# Fitting a helical minibinder to a YhcH/YjgK/YiaL family protein

How do you grip a surface where small greasy patches sit among charges, hydroxyls and exposed backbone? A binder has to cover the nonpolar parts while replacing the hydrogen bonds that polar groups make with water. That is the problem posed by the strands and loops of this site on a YhcH/YjgK/YiaL family protein from Clostridia.

Target sequence: MIIAGLNSLAPYKAISKNMSLAIEYLERIDLESLEDGKYSIDGDDVYAVVSTYMTREHNESKYENHRNYIDIQCLICGEELVFCNQSYTMERDGDYNTINDKLNFKDKSGEITIHLKPGLASIFYPNDAHKACCKIGDEPKQVRKLLIKVKL

Starting binder, 71 residues: REKLDLKDLSPEQIKELADEAFEIINAGGENAFVYFIERNYKGVTPEKLRDYYRSNGYDKMAELIDDLLNQ

All structures and binding effects here come from computation, not experiment. Each mutant is built from and compared with the parent sequence, the best binder so far. Residues belong to the binder unless marked as the target's.

## 1. R1G+F22S+A27I

Problem: What happens when loop residue R1 and helix 1's F22 shrink while A27 grows?

Solution: Predicted binding is far weaker, with no reliable placement on the target. F22 had packed against target I99 and N100, while R1 and A27 made only glancing contact. Losing the aromatic ring may matter, but the three effects cannot be separated here.

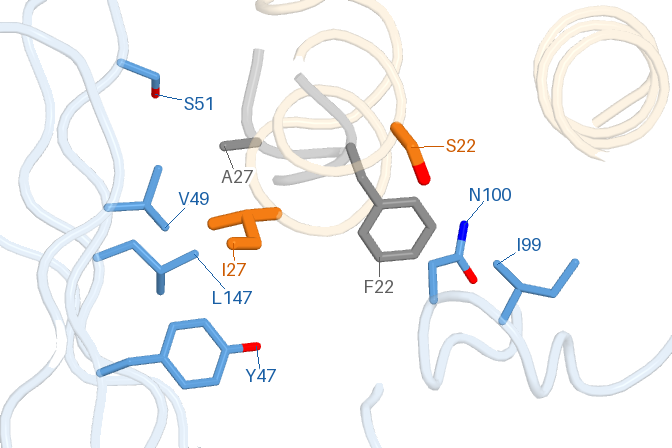
A27I and F22S near target V49, S51, I99 and N100, with old side chains gray, new ones orange and target residues blue. Only one of the repeated predictions is pictured each time, with dashes for its possible hydrogen bonds; some don't hold up in repeat predictions, and the text doesn't count them.

## 2. N26L+N31Y

Problem: Can leucine and tyrosine replace asparagines in helices 1 and 2?

Solution: Computed binding drops sharply, and the binder's position becomes uncertain. In the parent sequence, N26 hydrogen-bonds to target N100, and N31 to the backbone of target M54. Leucine's side chain cannot hydrogen-bond, and tyrosine may be too long for its spot.

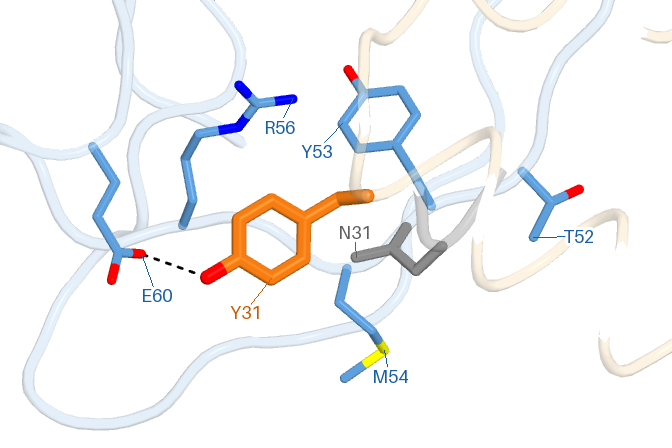
N31Y beside target Y53, M54 and R56.

## 3. A32K

Problem: What does a long, charged side chain do at position 32 in helix 2?

Solution: It is predicted to impair binding severely, leaving no convincing complex. A32 only brushes target T52 and Y53, but lysine may find too little room there, or no partner for its charge.

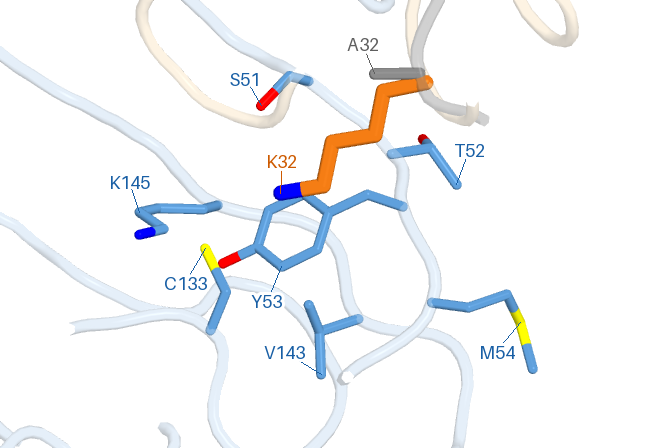
A32K laid onto the parent's pose, near target T52, Y53 and K145.

## 4. E23I+A27L+K60L

Problem: How do greasier side chains fare in helices 1 and 4?

Solution: By the model, this mutant is far less likely to bind, and it has no dependable pose. E23 had lain against target K38, Y47 and V49, hydrogen-bonding to the tyrosine. Isoleucine offers neither that bond nor a negative charge, although A27L, or K60L beside target I99, could also contribute.

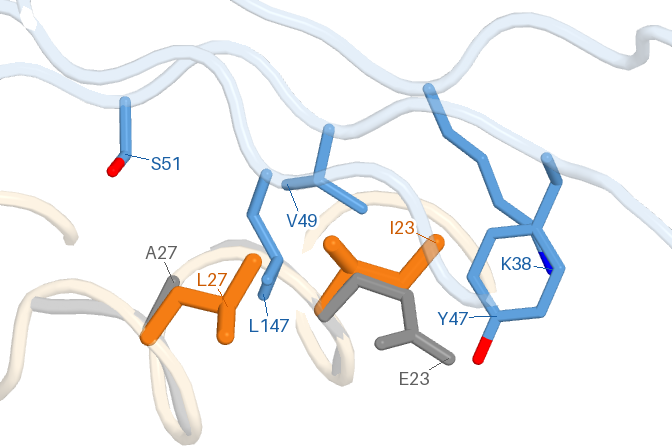
E23I and A27L laid onto the parent's pose, near target K38, Y47 and V49.

## 5. E20Q+N26R+Y35R

Problem: What follows from neutralizing an acid and adding two arginines?

Solution: Computed binding goes down. Q20 loosens against target G37 and K38, while R35 preserves tyrosine's contacts with target T52 and Q142. R26 hydrogen-bonds to target Y47 and the backbone of target N100, and D19 gains a salt bridge to target K38. However, R26 also approaches target K149, where repulsion may offset those gains.

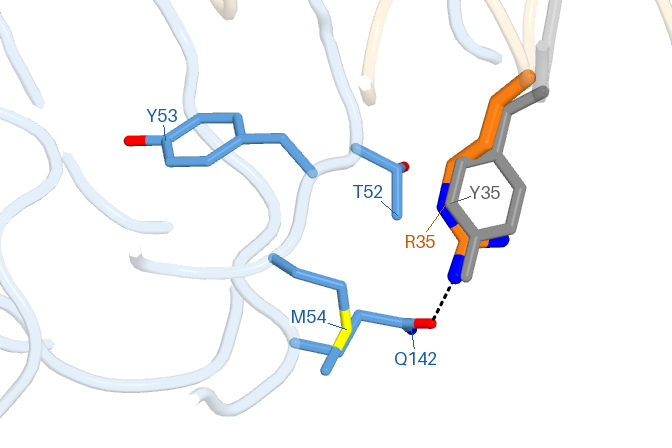
Y35R beside target T52 and Q142.

## 6. I24L+A27F

Problem: Does helix 1 suit a leucine at 24 and an aromatic ring at 27?

Solution: Predicted binding is much weaker, and no clear docking emerges. I24 had rested on target S51, with A27 grazing target V49, S51 and L147. Either the rigid ring or the shifted branching could disturb that fit.

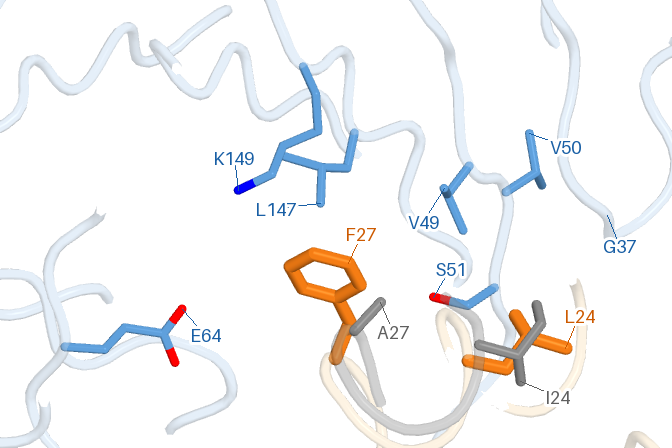
A27F and I24L near target V49, S51 and L147.

## 7. N26T

Problem: Can another small polar residue stand in for N26?

Solution: Computed binding falls steeply, with no trustworthy pose. Threonine is shorter and branches close to the backbone, so it may miss asparagine's hydrogen bond to target N100 or distort the helix locally.

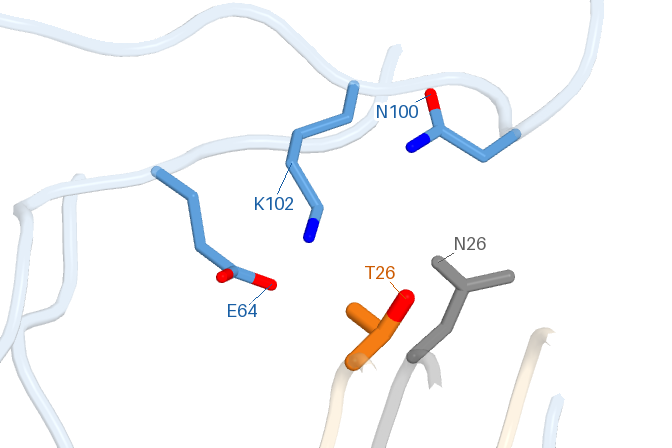
N26T near target E64, N100 and K102.

## 8. E20M

Problem: What if helix 1 trades a glutamate for flexible, nonpolar methionine?

Solution: The mutation is predicted to improve binding, and it joins the parent sequence. The contacts do not explain why. M20 only skims target G37 and K38, where E20 had packed. I24 also eases off target S51, and Y35 loses its hydrogen bond to target Q142.

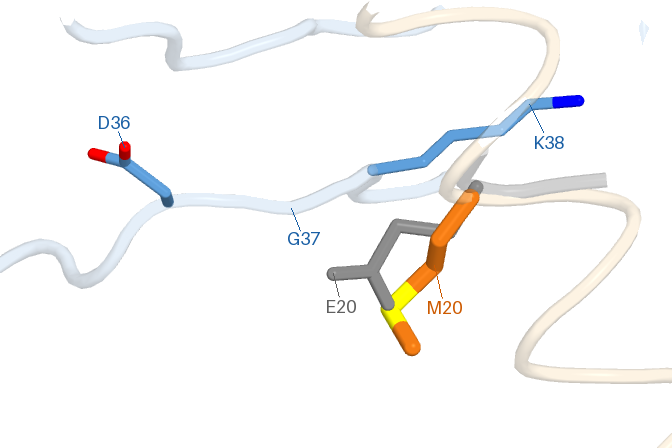
E20M beside target D36, G37 and K38.

## 9. D19Q+M20K+I24F

Problem: How does a more positive, more aromatic helix 1 behave?

Solution: The model makes binding far less likely and cannot place the binder reliably. D19 and M20 had lightly touched target K38, so removing an acid and adding lysine may create repulsion. Phenylalanine might also crowd target V49 and V50, which I24 had grazed.

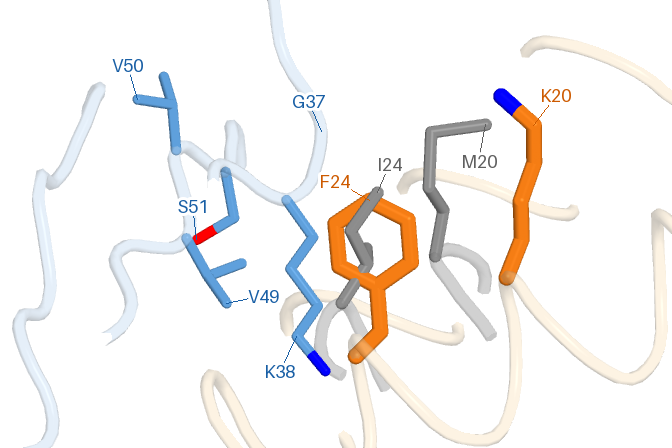
I24F and M20K near target G37, K38, V49 and V50.

## 10. E16K+N31S+N56H

Problem: What comes of shortening N31 while also mutating helices 1 and 3?

Solution: Predicted binding is stronger, and all three mutations carry forward. S31 keeps asparagine's packing and backbone hydrogen bond with target M54, though it no longer packs against target Y53. A small hydroxyl appears sufficient here. Positions 16 and 56 have no lasting target contact before or after, and no single mutation can claim the gain.

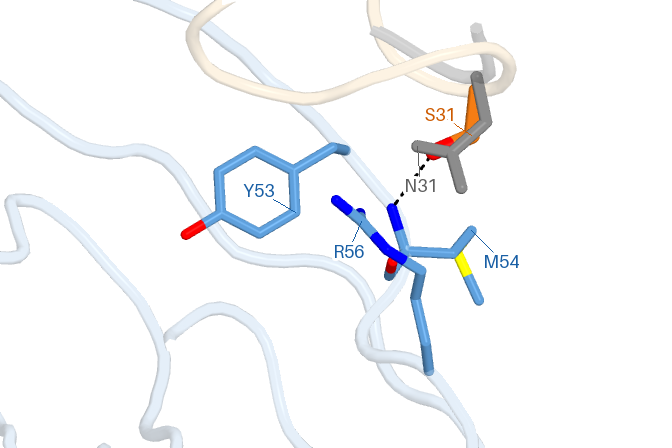
N31S beside target Y53, M54 and R56.

## 11. E23M+N26W

Problem: Can large hydrophobic residues take over two polar positions in helix 1?

Solution: Computed binding plunges, leaving the complex undefined. Methionine cannot reproduce E23's salt bridge to target K38 and is a poor hydrogen-bond partner for target Y47. Tryptophan probably cannot mimic N26's compact amide against target N100.

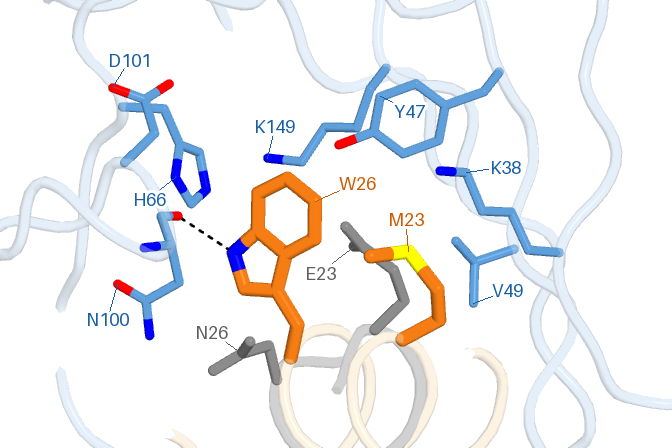
N26W and E23M near target K38, Y47 and N100.

## 12. D19K+F22I+Y35F

Problem: What happens when a charge reversal accompanies changes to two aromatic residues?

Solution: Together they are predicted to impair binding greatly. K19 loses aspartate's light touch on target K38, and I22 gives up F22's packing against target I99 and N100. F35 leaves target D36 and lies against target T52, Y53, M54 and Q142, while A27's backbone gains a hydrogen bond to target K145. These additions apparently cannot offset the losses.

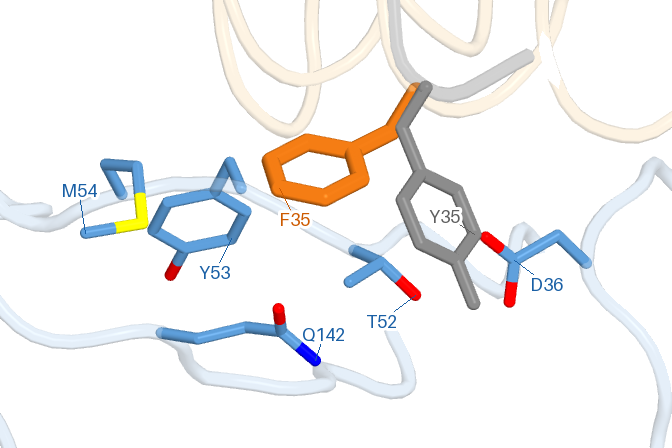
Y35F among target D36, T52, Y53, M54 and Q142.

## 13. I24L+N26H+Y35H

Problem: How do histidines at 26 and 35 fare alongside leucine at 24?

Solution: Predicted binding is far weaker. L24 gains packing against target S51, and H35 keeps target T52 but leaves target D36. H26 abandons target N100 for faint contacts nearby, and S31 stops packing against target M54. Losing the hydrogen bond at 26 is a plausible cause, consistent with N26T.

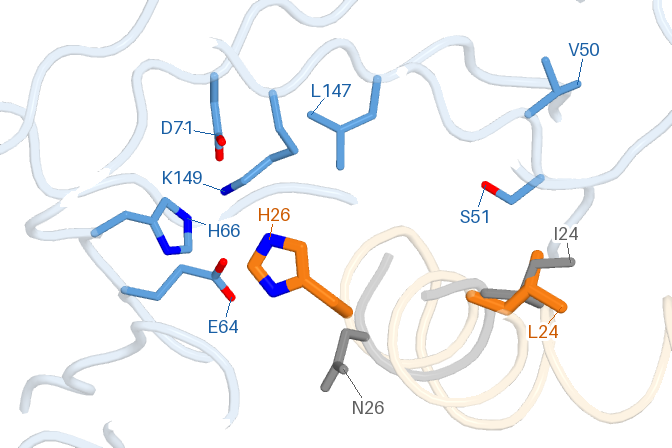
N26H and I24L near target S51, E64, H66 and K149.

## 14. K60E+M61L

Problem: What does reversing a charge and swapping its neighbor do in helix 4?

Solution: Computed binding goes up, and both mutations enter the parent sequence. E60 rests against target I99 as K60 did, and neither M61 nor L61 steadily touches the target. Contacts leave the gain unexplained, though longer-range electrostatics or the binder's internal packing might contribute.

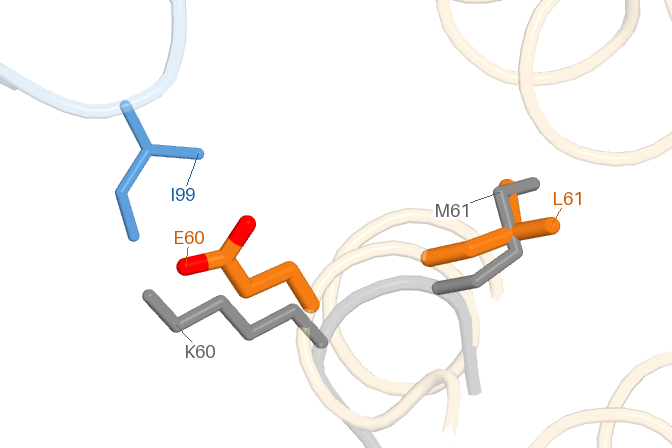
K60E and M61L with target I99.

## 15. S31R+Y35F

Problem: Can helix 2 take an arginine at 31 and shed a hydroxyl at 35?

Solution: This mutant is much less likely to bind, by the model, and finds no credible pose. Arginine may be too large to preserve S31's hydrogen bond to the backbone of target M54. Altering Y35, which had packed against target D36 and T52, may also cost something.

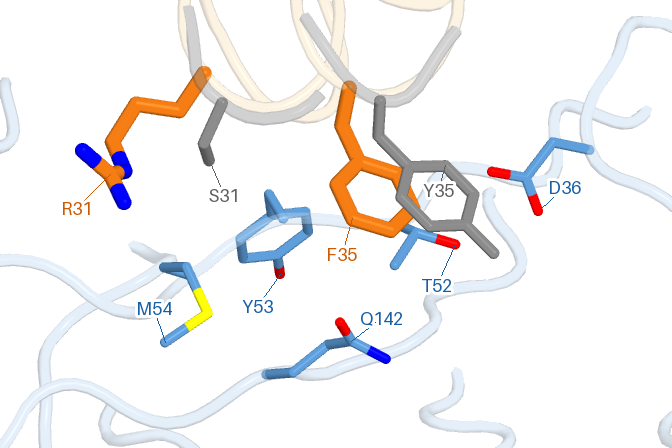
S31R and Y35F near target D36, T52 and M54.

## 16. A27I

Problem: What does isoleucine at 27 do on its own?

Solution: Predicted binding is about the same, so the parent sequence keeps alanine. I27 turns glancing contact into packing against target V49, S51, Y53 and L147. I24's backbone gains a hydrogen bond to target S51, but G28's backbone loses its bond to target R56, and the effects may cancel. This suggests that mutant 1's loss involved F22S or R1G.

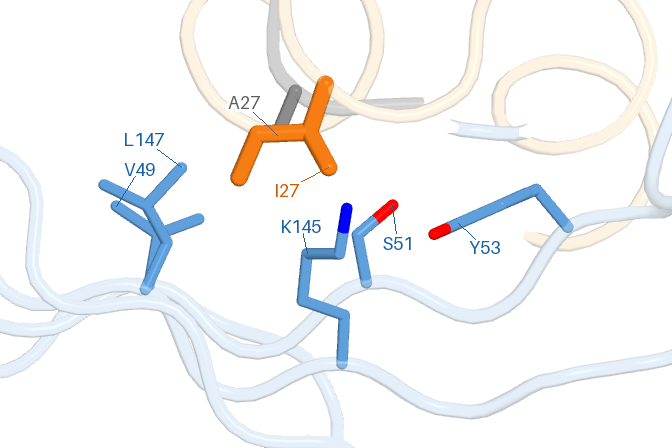
A27I among target V49, S51, Y53 and L147.

## 17. F22M+E23D

Problem: Is it enough to keep position 22 hydrophobic and position 23 acidic?

Solution: Computed binding goes far down. M22 merely grazes target I99, where F22 had covered target I99 and N100. D23 retains the salt bridge to target K38 but loses both packing and hydrogen bonding with target Y47. Shape and reach seem to matter alongside chemical class.

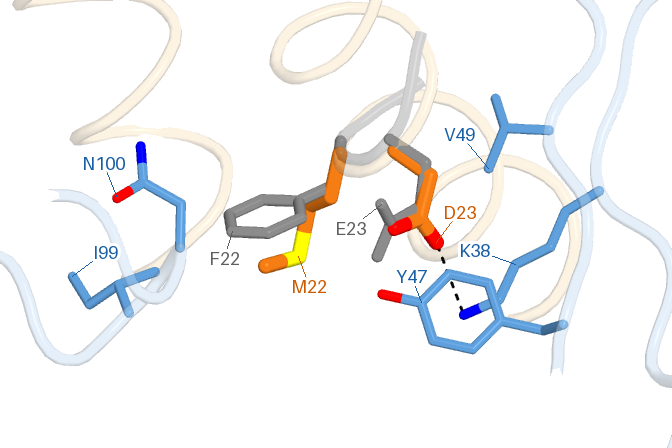
E23D and F22M near target K38, Y47, I99 and N100.

## What this target wants

The best design is mutant 14, carrying E16K+E20M+N31S+N56H+K60E+M61L. Its predicted binding is far stronger than the starting binder's, and its interface is modelled with confidence.

Final sequence: REKLDLKDLSPEQIKKLADMAFEIINAGGESAFVYFIERNYKGVTPEKLRDYYRSHGYDELAELIDDLLNQ

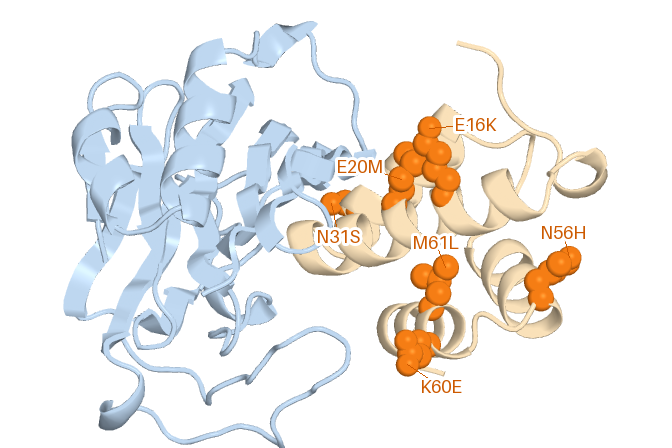
The final complex, with the target pale blue, the binder pale orange and side chains that differ from the start as orange spheres.

Along helix 1, the predictions favor an aromatic ring at 22 against target I99 and N100, a glutamate at 23 that reaches both target K38 and Y47, and an asparagine at 26 that hydrogen-bonds to target N100. Of these, only 26 was tested alone. Methionine is preferred to glutamate at 20, beside target G37, while I24 rests on target S51 and G28's backbone bonds to target R56.

In helix 2, they favor a small hydrogen-bonding residue at 31 for the backbone of target M54, alanine over lysine at 32, and tyrosine at 35 against target D36 and T52. R1's salt bridge to target E35 and E60's packing against target I99 complete the modelled interface.

The predictions argue against replacing the polar residues at 23, 26 and 31 with greasy or bulky ones and, more tentatively, against putting positive charge near the target's lysines. Extra packing alone is no guarantee: isoleucine fits at 27 yet brings no computed gain.